# Mutating an antibody Fv against a DUF4911 protein

The target was the DUF4911 domain-containing protein of Thermanaerosceptrum fracticalcis.

Target sequence: MRLSAYHGKNTLSTIRPENREEALVKIKTKPEHINFIIKILETHSHLTIPVQLDPQEGYVGLHTPKDRLQELLIILENIPRPLEIINKINK

Starting Fv, numbered sequentially along each chain: VH: QVQLQESGPGLVKPSQTLSLTCTVSGGSISDDDYMWSWIRQPPGKGLEWIGVIKLEGSTFYSPSLKSRVSISWDTSKNQFSLKLSSVTPADTAVYYCARSGLIDDERVFDYWGQGTMVTVSS VL: QSALTQPPSVSGTPGQSVTISCAGANNIFNEFGGVSWYQQLPGTAPKLMIYKDSNRPSGIPDRFSGSKSGNTASLTISGLQAEDEADYYCASRLGLLRWVFGTGTKLTVL

In silico complex, binder last:
């Protein structure tokens, strides 16, 4: 597990607004594409913080504010690797 | 069992906005597992995917129709709707609403409405 | 215009096997997304027959089979029956959210 295992504070340079309702969007891809997809998503840290859920099976979780879901979906659509939204996990 | 049913006017004049509603029963449109699409079929021609709504109302549209299409939903009525602006006779088609769900991690259109014919004519 | 091209029509006699092709440009079929096939009986909504290139949903007879090689997918119907007369569409994902249907094939059972 990466950053989400701590559920702690972001650094001041990456602080998201407090009280913003968040979603955890679960995606599936092939295991060999995880690192590429995470590298793309890390350049968009304002929209999402990716967490590897089950990298052997290709599952990645995407923490994102609910009001950024449209933007996240546009980025995911343009990643040049196949992936699928399995479900959204509300927390 | 999930059922989808389209409703709306069967005749629309050119340059007006085509407006259809899909009523879903036997399941919730806000269920995160599913995506909800509009698909059309001109008479004697093939199926054309129009767009999708899911995940708190996020939408994505076919590039060929994006400038004229809007999909929205009303979760309290368990309905989602299509608006297509500035219609011409080329928009005459049977319009289907459909759900897509996962079978073995593959998204497919597993439930369809019966379809509703919309004619665009003067 | 669809990115997936099917023959406009095919025909066969009862008991015969027929194959419907679905072809596109290079890389039309992405590695993650599979090809699905839909049967549309006259006056009805489409019904899923094949997903993930070759898998049958529950209730679909095994005489319906699918395959994919390179930029071409195929639906094969063996032991052709009169009730198989319908329009058939392949479908694929061009991305996470985008769908494309093939141009469609009318199957006539003679």
């Amino acid at each position: 597990m990466r950053l989400s295992a701590y559920h702690g504070k972001n650094t001041l340079s990456t602080i998201r607004p407090e009280n913003r309702e968040e979603a955890l969007v679960k995606i599936k891809t092939k295991p060999e594409h995880i690192n590429f997809i995470i590298k793309i998503l890390e350049t968009h840290s304002h929209l999402t913080i990716p967490v590897q859920l089950d990298p052997q099976e290709g599952y990645v979780g995407l923490h994102t504010p609910k009001d950024r879901l449209q933007e996240l979906l546009i980025i995911l659509e343009n990643i040049p690797r196949p992936l699928e939204i399995i479900n959204k996990i509300n927390k | 069992q999930v059922q989808l049913q389209e409703s709306g006017p069967g005749l629309v004049k050119p340059s007006q906005t085509l407006s259809l509603t899909c009523t879903v029963s036997g399941g919730s449109i806000s269920d995160d597992d599913y995506m909800w699409s509009w698909i059309r079929q001109p008479p004697g021609k093939g199926l054309e995917w129009i767009g999708v709504i899911k995940l708190e109302g996020s939408t994505f549209y076919s590039p060929s129709l994006k400038s004229r299409v809007s999909i929205s939903w009303d979760t309290s009525k368990n309905q989602f709707s299509l608006k297509l602006s500035s219609v011409t006779p080329a928009d005459t088609a049977v319009y289907y609403c459909a759900r897509s769900g996962l079978i073995d991690d593959e998204r497919v259109f597993d439930y369809w409405g019966q379809g509703t014919m919309v004619t665009v004519s003067s | 215009q669809s990115a997936l091209t099917q023959p406009p029509s095919v025909s066969g006699t009862p008991g015969q096997s027929v194959t419907i092709s679905c072809a596109g440009a290079n890389n039309i079929f992405n590695e993650f997304g599979g090809v699905s096939w839909y049967q549309q009986l006259p006056g009805t909504a489409p019904k899923l027959m094949i997903y993930k290139d070759s898998n049958r949903p529950s209730g679909i007879p095994d005489r319906f089979s699918g395959s994919k090689s390179g930029n071409t997918a195929s639906l094969t119907i063996s032991g052709l029956q009169a009730e198989d007369e319908a329009d058939y569409y392949c479908a694929s994902r061009l991305g996470l959210l985008r769908w494309v249907f093939g141009t469609g094939t009318k199957l006539t059972v003679l």

All structures and binding outcomes here were computed, and none was measured.

## Trial 1: VH p.Arg107Val + VL p.Leu97Met + VL p.Arg98Ser

The mutant's complex was predicted to be far looser than that of the starting design, which remained the reference (the best so far). No reliable pose emerged. VH Arg107 and VL Arg98 had formed salt bridges with target Glu84 and Glu77, respectively, and VL Leu97 had rested against Glu77. Removing both charges may have been costly.

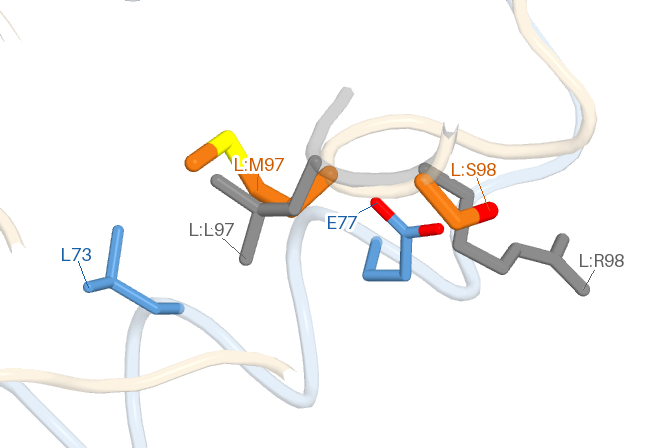
VL p.Leu97Met + VL p.Arg98Ser overlaid on the reference pose by target Leu73 and Glu77, with old side chains gray, new ones orange and target residues blue. Here and below, any dashes link polar atoms that lie close in one sampled model; the description keeps to bonds found in a majority of the models.

## Trial 2: VL p.Phe29Asn + VL p.Leu96Pro

This pair gave a tighter predicted binder and became the reference. In CDR-L3, VL Pro96 kept leucine's packing against target Leu76, Glu77, Leu83 and Ile85, but lost the Glu84 contact and a backbone hydrogen bond to Glu77. Neighboring VL Leu97 gained target Leu73 and Ile85, so proline may have stiffened the loop into a useful shape. VL position 29 made no lasting contact either way.

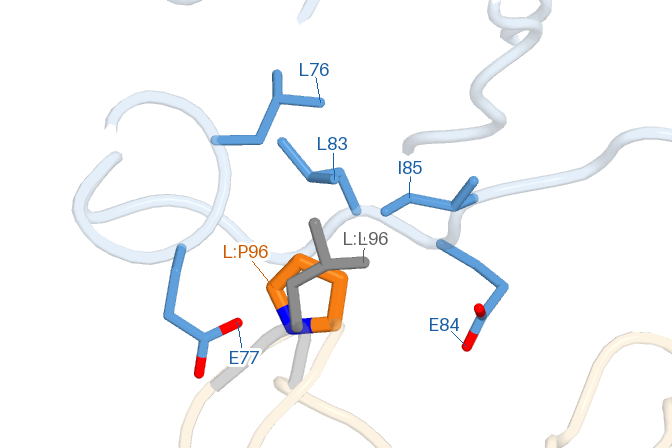
VL p.Leu96Pro among target Leu76, Glu77, Leu83, Glu84 and Ile85.

## Trial 3: VH p.Phe60Arg + VL p.Pro96Ala

The predicted change in binding was a large decrease. VH Arg60 replaced phenylalanine's packing on target Glu77 with a salt bridge, but the smaller VL Ala96 lost target Leu76, Glu77 and Ile85, and the pose shifted. The new charge pair apparently could not offset the lost packing.

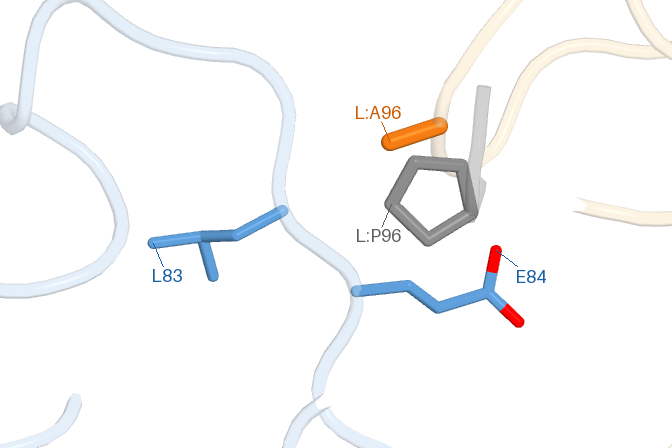
VL p.Pro96Ala by target Leu83 and Glu84, with the old binder overlaid on the new pose.

## Trial 4: VH p.Met35Leu + VH p.Ile103Arg + VL p.Pro96Leu

Predicted binding dropped steeply, leaving no trustworthy pose. VH Met35 and VL Pro96 had both touched target Ile85, while VH Ile103 had no stable contact. Branching at VH 35 and undoing the proline may have disturbed that shared hydrophobic patch.

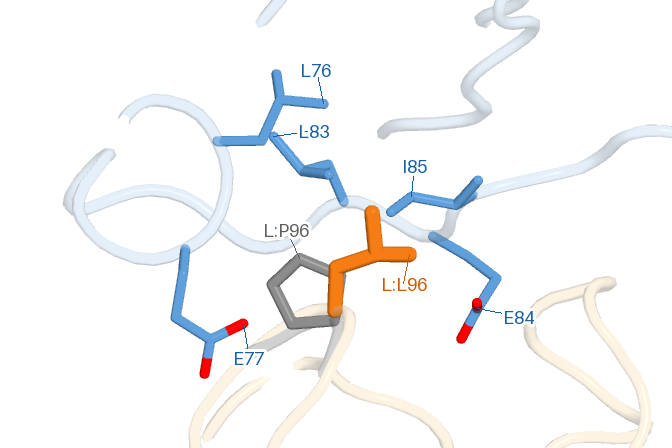
VL p.Pro96Leu overlaid on the reference pose by target Leu76, Leu83 and Ile85.

## Trial 5: VH p.Leu55Pro + VH p.Glu56His + VL p.Gly95Pro

The modelled complex was much looser than the reference's, and its arrangement uncertain. In CDR-H2, VH Leu55 had touched target Asn87, and VH Glu56 had paired with target Lys66, a salt bridge histidine cannot reproduce. VL Gly95 had only grazed target Glu77, but either proline could have distorted its loop.

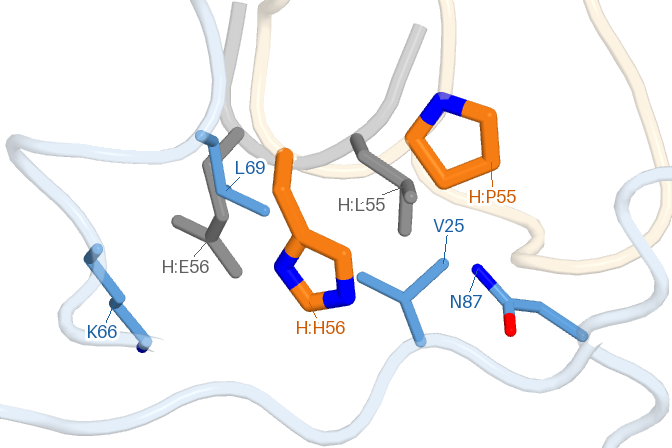
VH p.Leu55Pro + VH p.Glu56His overlaid on the reference pose by target Lys66, Leu69 and Asn87.

## Trial 6: VH p.Phe60Tyr + VL p.Gly95Glu + VL p.Leu97Ile

These mutations made a far weaker predicted binder, with no dependable pose. All three original residues had bordered target Glu77, and VL Leu97 had also covered target Leu73 and Ile85. The tyrosine and isoleucine swaps were conservative, whereas VL Glu95 risked repelling Glu77.

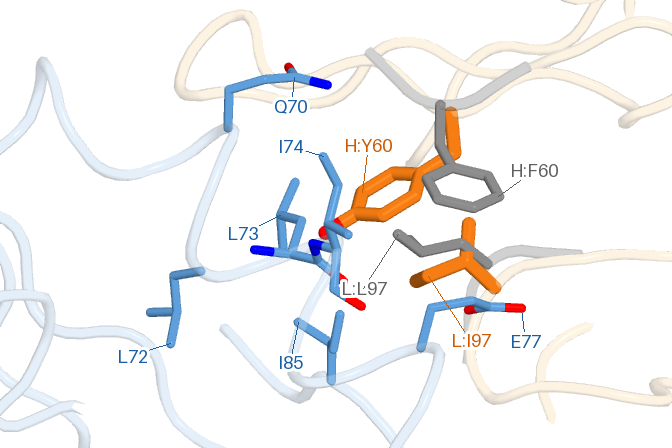
VH p.Phe60Tyr + VL p.Leu97Ile overlaid on the reference pose by target Leu73, Glu77 and Ile85.

## Trial 7: VH p.Thr59His + VH p.Leu102Lys

The computed effect was a large loss of binding, and the Fv could not be placed reliably. VH Thr59 had hydrogen-bonded to target Gln70 through its backbone. In CDR-H3, VH Leu102 had lain against target Glu84 and Ile86, where lysine offered a complementary charge but perhaps poorer packing.

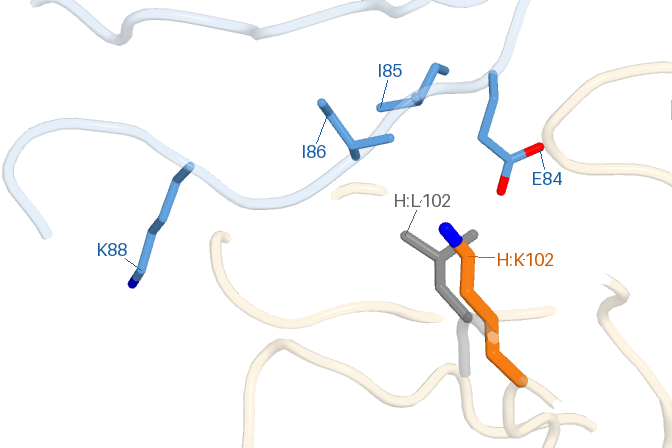
VH p.Leu102Lys by target Glu84, Ile85 and Ile86.

## Trial 8: VH p.Lys54Leu + VL p.Gly33Asp + VL p.Arg98Ala

Predicted binding rose, and all three mutations entered the reference. VH Leu54 touched target Leu73 as lysine had, plausibly suiting it better without the charge, and VH Leu55 gained target Leu69. VL Asp33 brushed target Pro82, where glycine had made no lasting contact. VL Ala98 kept the backbone hydrogen bond to target Glu77, which evidently needed no arginine.

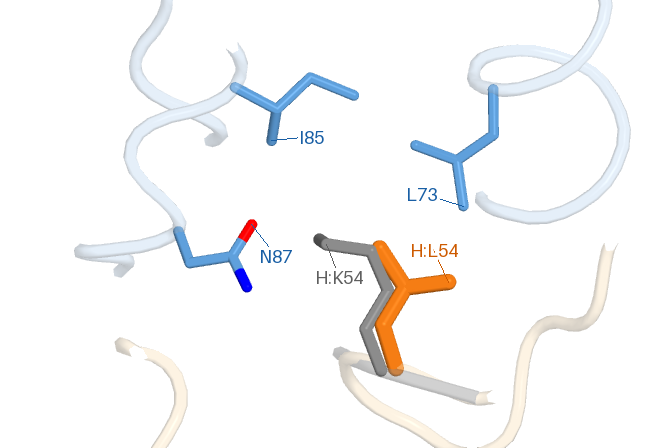
VH p.Lys54Leu by target Leu73, Ile85 and Asn87.

## Trial 9: VH p.Asp33Pro + VH p.Ser58Leu + VH p.Asp105Tyr

The complex was predicted to be far looser and had no convincing pose. VH Asp33 had touched target Lys88, and VH Ser58 had touched target Gln70. VH Asp105 had made a salt bridge to target Lys28 and a hydrogen bond to target Tyr59. Removing acids beside lysines probably hurt.

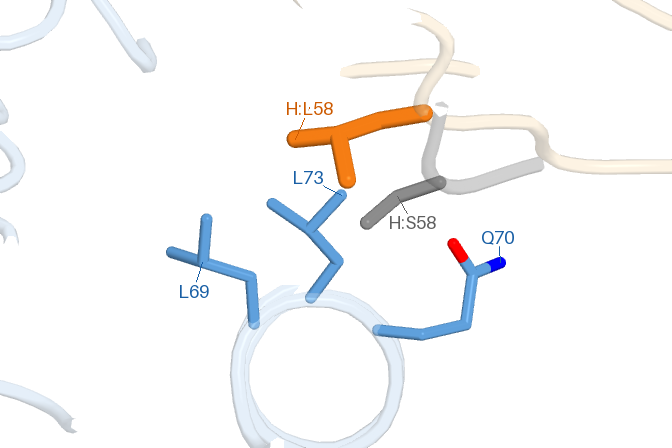
VH p.Ser58Leu by target Leu69, Gln70 and Leu73.

## Trial 10: VH p.Asp32Asn + VH p.Ser58His + VH p.Leu102Phe

This variant was a looser predicted binder than the reference. VH Asn32 added packing on target Asn87, VH His58 reached beyond target Gln70 to Leu69 and Leu73, and VH Phe102 kept leucine's partners. However, VH Glu56 lost target Leu69 and VH Asp105 lost its hydrogen bond to target Tyr59, suggesting that the bulkier residues displaced their neighbors.

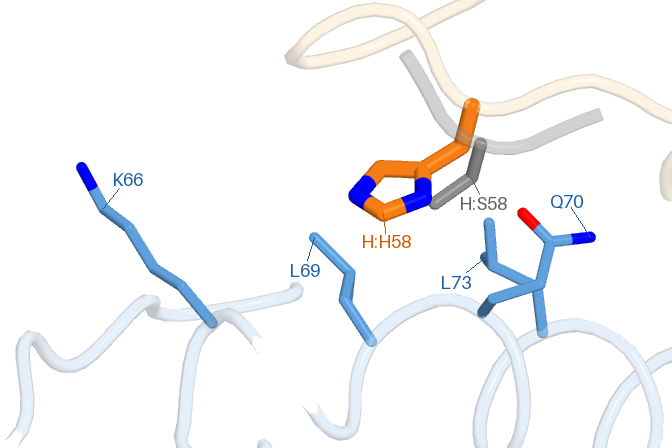
VH p.Ser58His by target Lys66, Leu69, Gln70 and Leu73.

## Trial 11: VH p.Asp32His + VL p.Phe32Arg + VL p.Pro96Trp

The predicted result was a large decrease in binding. VH His32 added packing on target Asn87, but VL Arg32 scarcely reached target Pro82, which phenylalanine had covered. VL Trp96 extended to target Leu73 and hydrogen-bonded to Leu76 and Glu77, while VL Leu97 lost Leu73, perhaps crowded out.

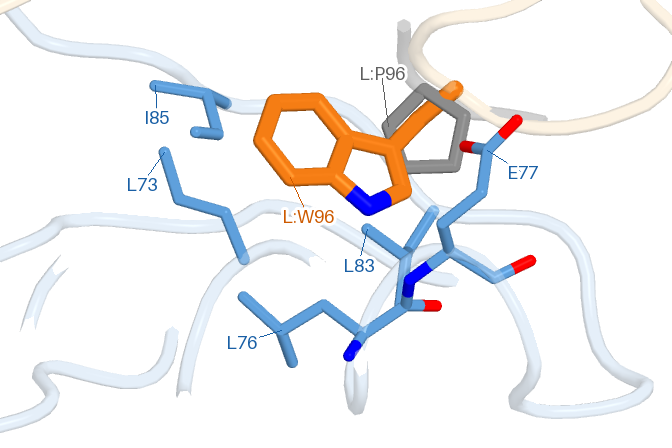
VL p.Pro96Trp among target Leu73, Leu76, Glu77, Leu83 and Ile85.

## Trial 12: VH p.Leu55Met + VH p.Ser58Lys + VL p.Phe32Leu

Modelled binding fell sharply, without a credible pose. VH Leu55 had packed against target Leu69 and Leu73, VH Ser58 against Gln70, and VL Phe32 against Pro82. Methionine and leucine preserved hydrophobicity, so the long, charged lysine was one suspect, though the contacts could not settle it.

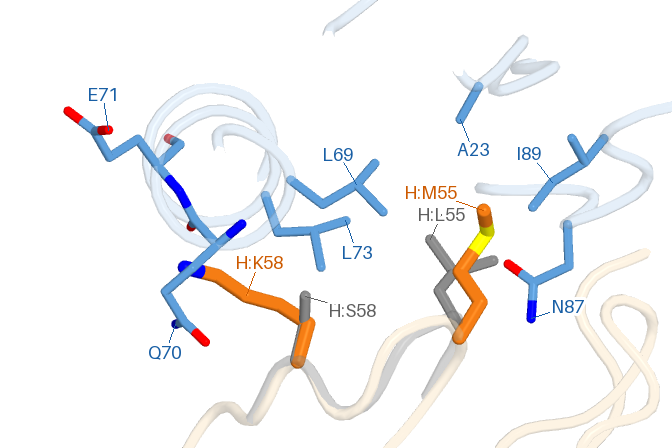
VH p.Leu55Met + VH p.Ser58Lys overlaid on the reference pose by target Leu69, Gln70 and Leu73.

## Trial 13: VH p.Leu55Asn + VH p.Ser58Ile

The predicted complex was looser than the reference's. VH Asn55 left target Leu69 and Leu73 to touch Asn87 and hydrogen-bond to the Ile86 backbone. VH Ile58 traded target Gln70 for Leu73, while VH Leu54 and Glu56 lost packing. CDR-H2 seemed to have lost its grip on the helix.

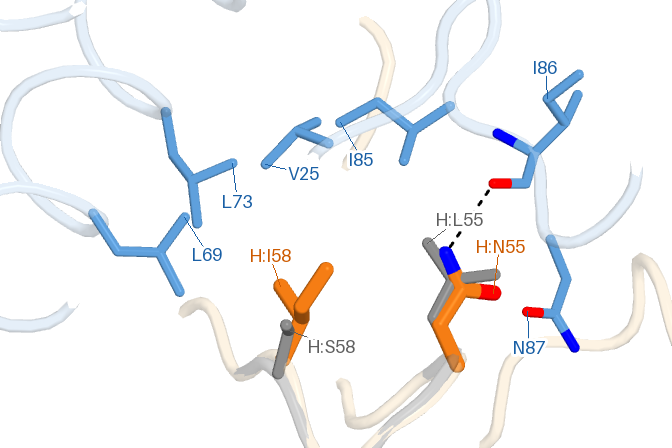
VH p.Leu55Asn + VH p.Ser58Ile by target Leu73, Ile86 and Asn87, with the old binder overlaid on the new pose.

## Trial 14: VH p.Asp32Ser + VH p.Leu54Arg + VL p.Pro96Leu

This combination gave a much weaker predicted binder, with its pose unresolved. VH Asp32 had bonded to target Asn87 through its backbone, which serine could also do. Likelier liabilities were the charge returning at VH 54, beside target Leu73, and the loss of VL Pro96 from its hydrophobic patch.

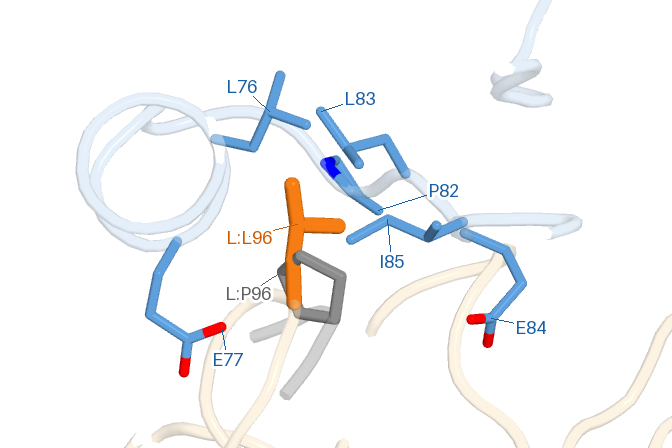
VL p.Pro96Leu overlaid on the reference pose by target Leu76, Leu83 and Ile85.

## Trial 15: VH p.Leu55Asp + VH p.Phe60Ile + VL p.Gly95Ser

The computed change in binding was a decrease. VH Asp55 kept target Leu69 but lost Leu73, probably a poor match for these nonpolar residues. VH Ile60 still touched target Glu77. VL Ser95 gained a hydrogen bond to that glutamate, but VL Ala98 lost its own.

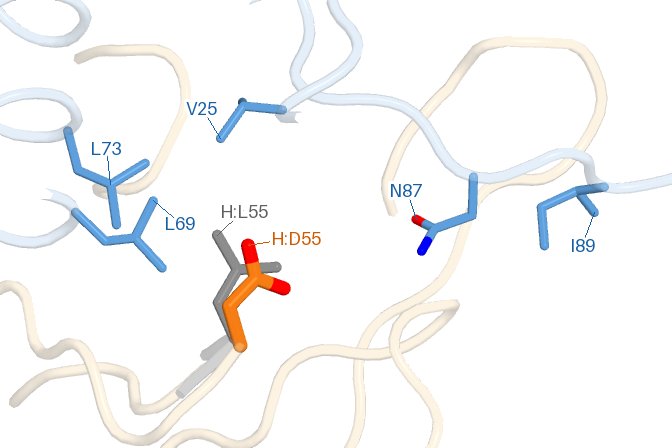
VH p.Leu55Asp by target Val25, Leu69 and Leu73.

## Trial 16: VH p.Leu55Ala + VH p.Leu102Glu

Predicted binding dropped far below the reference. VH Ala55 lost target Leu69 and Leu73, apparently too short to reach them. VH Glu102 exchanged packing on target Glu84 and Ile86 for a likely repulsion with Glu84.

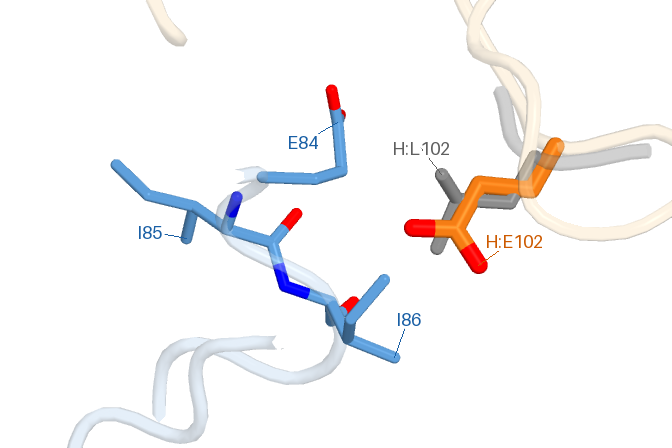
VH p.Leu102Glu by target Glu84, Ile85 and Ile86.

## Trial 17: VH p.Leu54Phe + VL p.Pro96Leu + VL p.Leu97Phe

The complex was expected to be far looser. VH Phe54 still touched target Leu73, and VL Leu96 kept proline's partners. VL Phe97 gained target Ile85 but lost the backbone hydrogen bond to Glu77. VH Met35, Ser58 and Phe60 also lost contacts, so the extra bulk may have crowded the site.

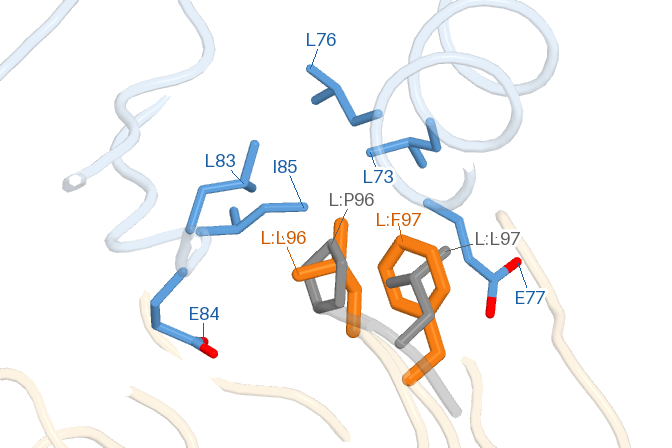
VL p.Pro96Leu + VL p.Leu97Phe by target Leu73, Leu76, Glu77 and Ile85.

## Trial 18: VH p.Leu55Phe + VL p.Ile28Glu

This pair produced a tighter predicted binder and became the reference. VH Phe55 kept target Leu69 and Leu73 and added Val25, Ile85, Asn87 and Lys88, spanning helix and strands. VL position 28 made no lasting contact before or after, so the ring was the likelier contributor, though it was never tested alone.

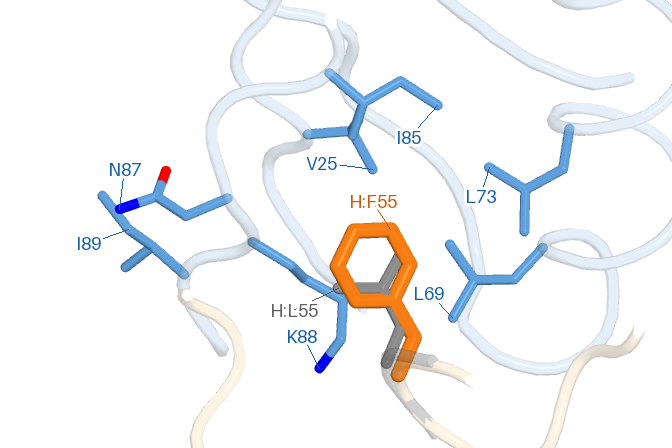
VH p.Leu55Phe among target Val25, Leu69, Leu73, Ile85, Asn87 and Lys88.

## The final design

The best design carried the mutations of trials 2, 8 and 18. It was predicted to bind far better than the start, with a confidently modelled interface.

Final sequence: VH: QVQLQESGPGLVKPSQTLSLTCTVSGGSISDDDYMWSWIRQPPGKGLEWIGVILFEGSTFYSPSLKSRVSISWDTSKNQFSLKLSSVTPADTAVYYCARSGLIDDERVFDYWGQGTMVTVSS VL: QSALTQPPSVSGTPGQSVTISCAGANNENNEFDGVSWYQQLPGTAPKLMIYKDSNRPSGIPDRFSGSKSGNTASLTISGLQAEDEADYYCASRLGPLAWVFGTGTKLTVL

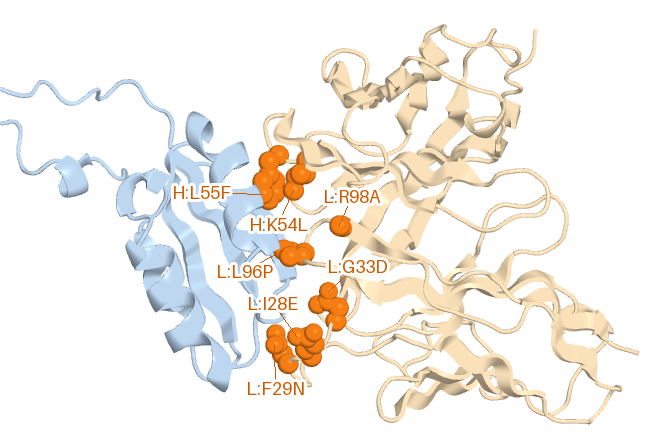
The final complex, with the target pale blue, the binder pale orange and mutated side chains as orange spheres.

## What this target wants

The predictions favored close hydrophobic packing between the target's helix (Leu69, Leu73, Leu76) and the strand bearing Ile85. That meant phenylalanine at VH 55, leucine at VH 54 and VL 97, methionine at VH 35 and proline at VL 96. VH Leu102 covered target Ile86, and small VH Ser58 sat against target Gln70.

Around this core, the favored design paired VH Asp32, Glu56 and Asp105 with target Lys88, Lys66 and Lys28, respectively, and VL Glu31 with target Lys30. VL Arg93 and VH Arg107 engaged target Glu84 and the adjoining backbone. Target Glu77 was held by VH Phe60 and backbone hydrogen bonds from VL 97 and 98, without a salt bridge.

The predictions disfavored designs with small or polar residues at VH 55, larger ones at VH 58, a charge at VH 54 or 102, or any tested replacement of VL Pro96. Mutations always came in groups, so these preferences are inferences, and a mutation that added contacts often belonged to a weaker predicted binder.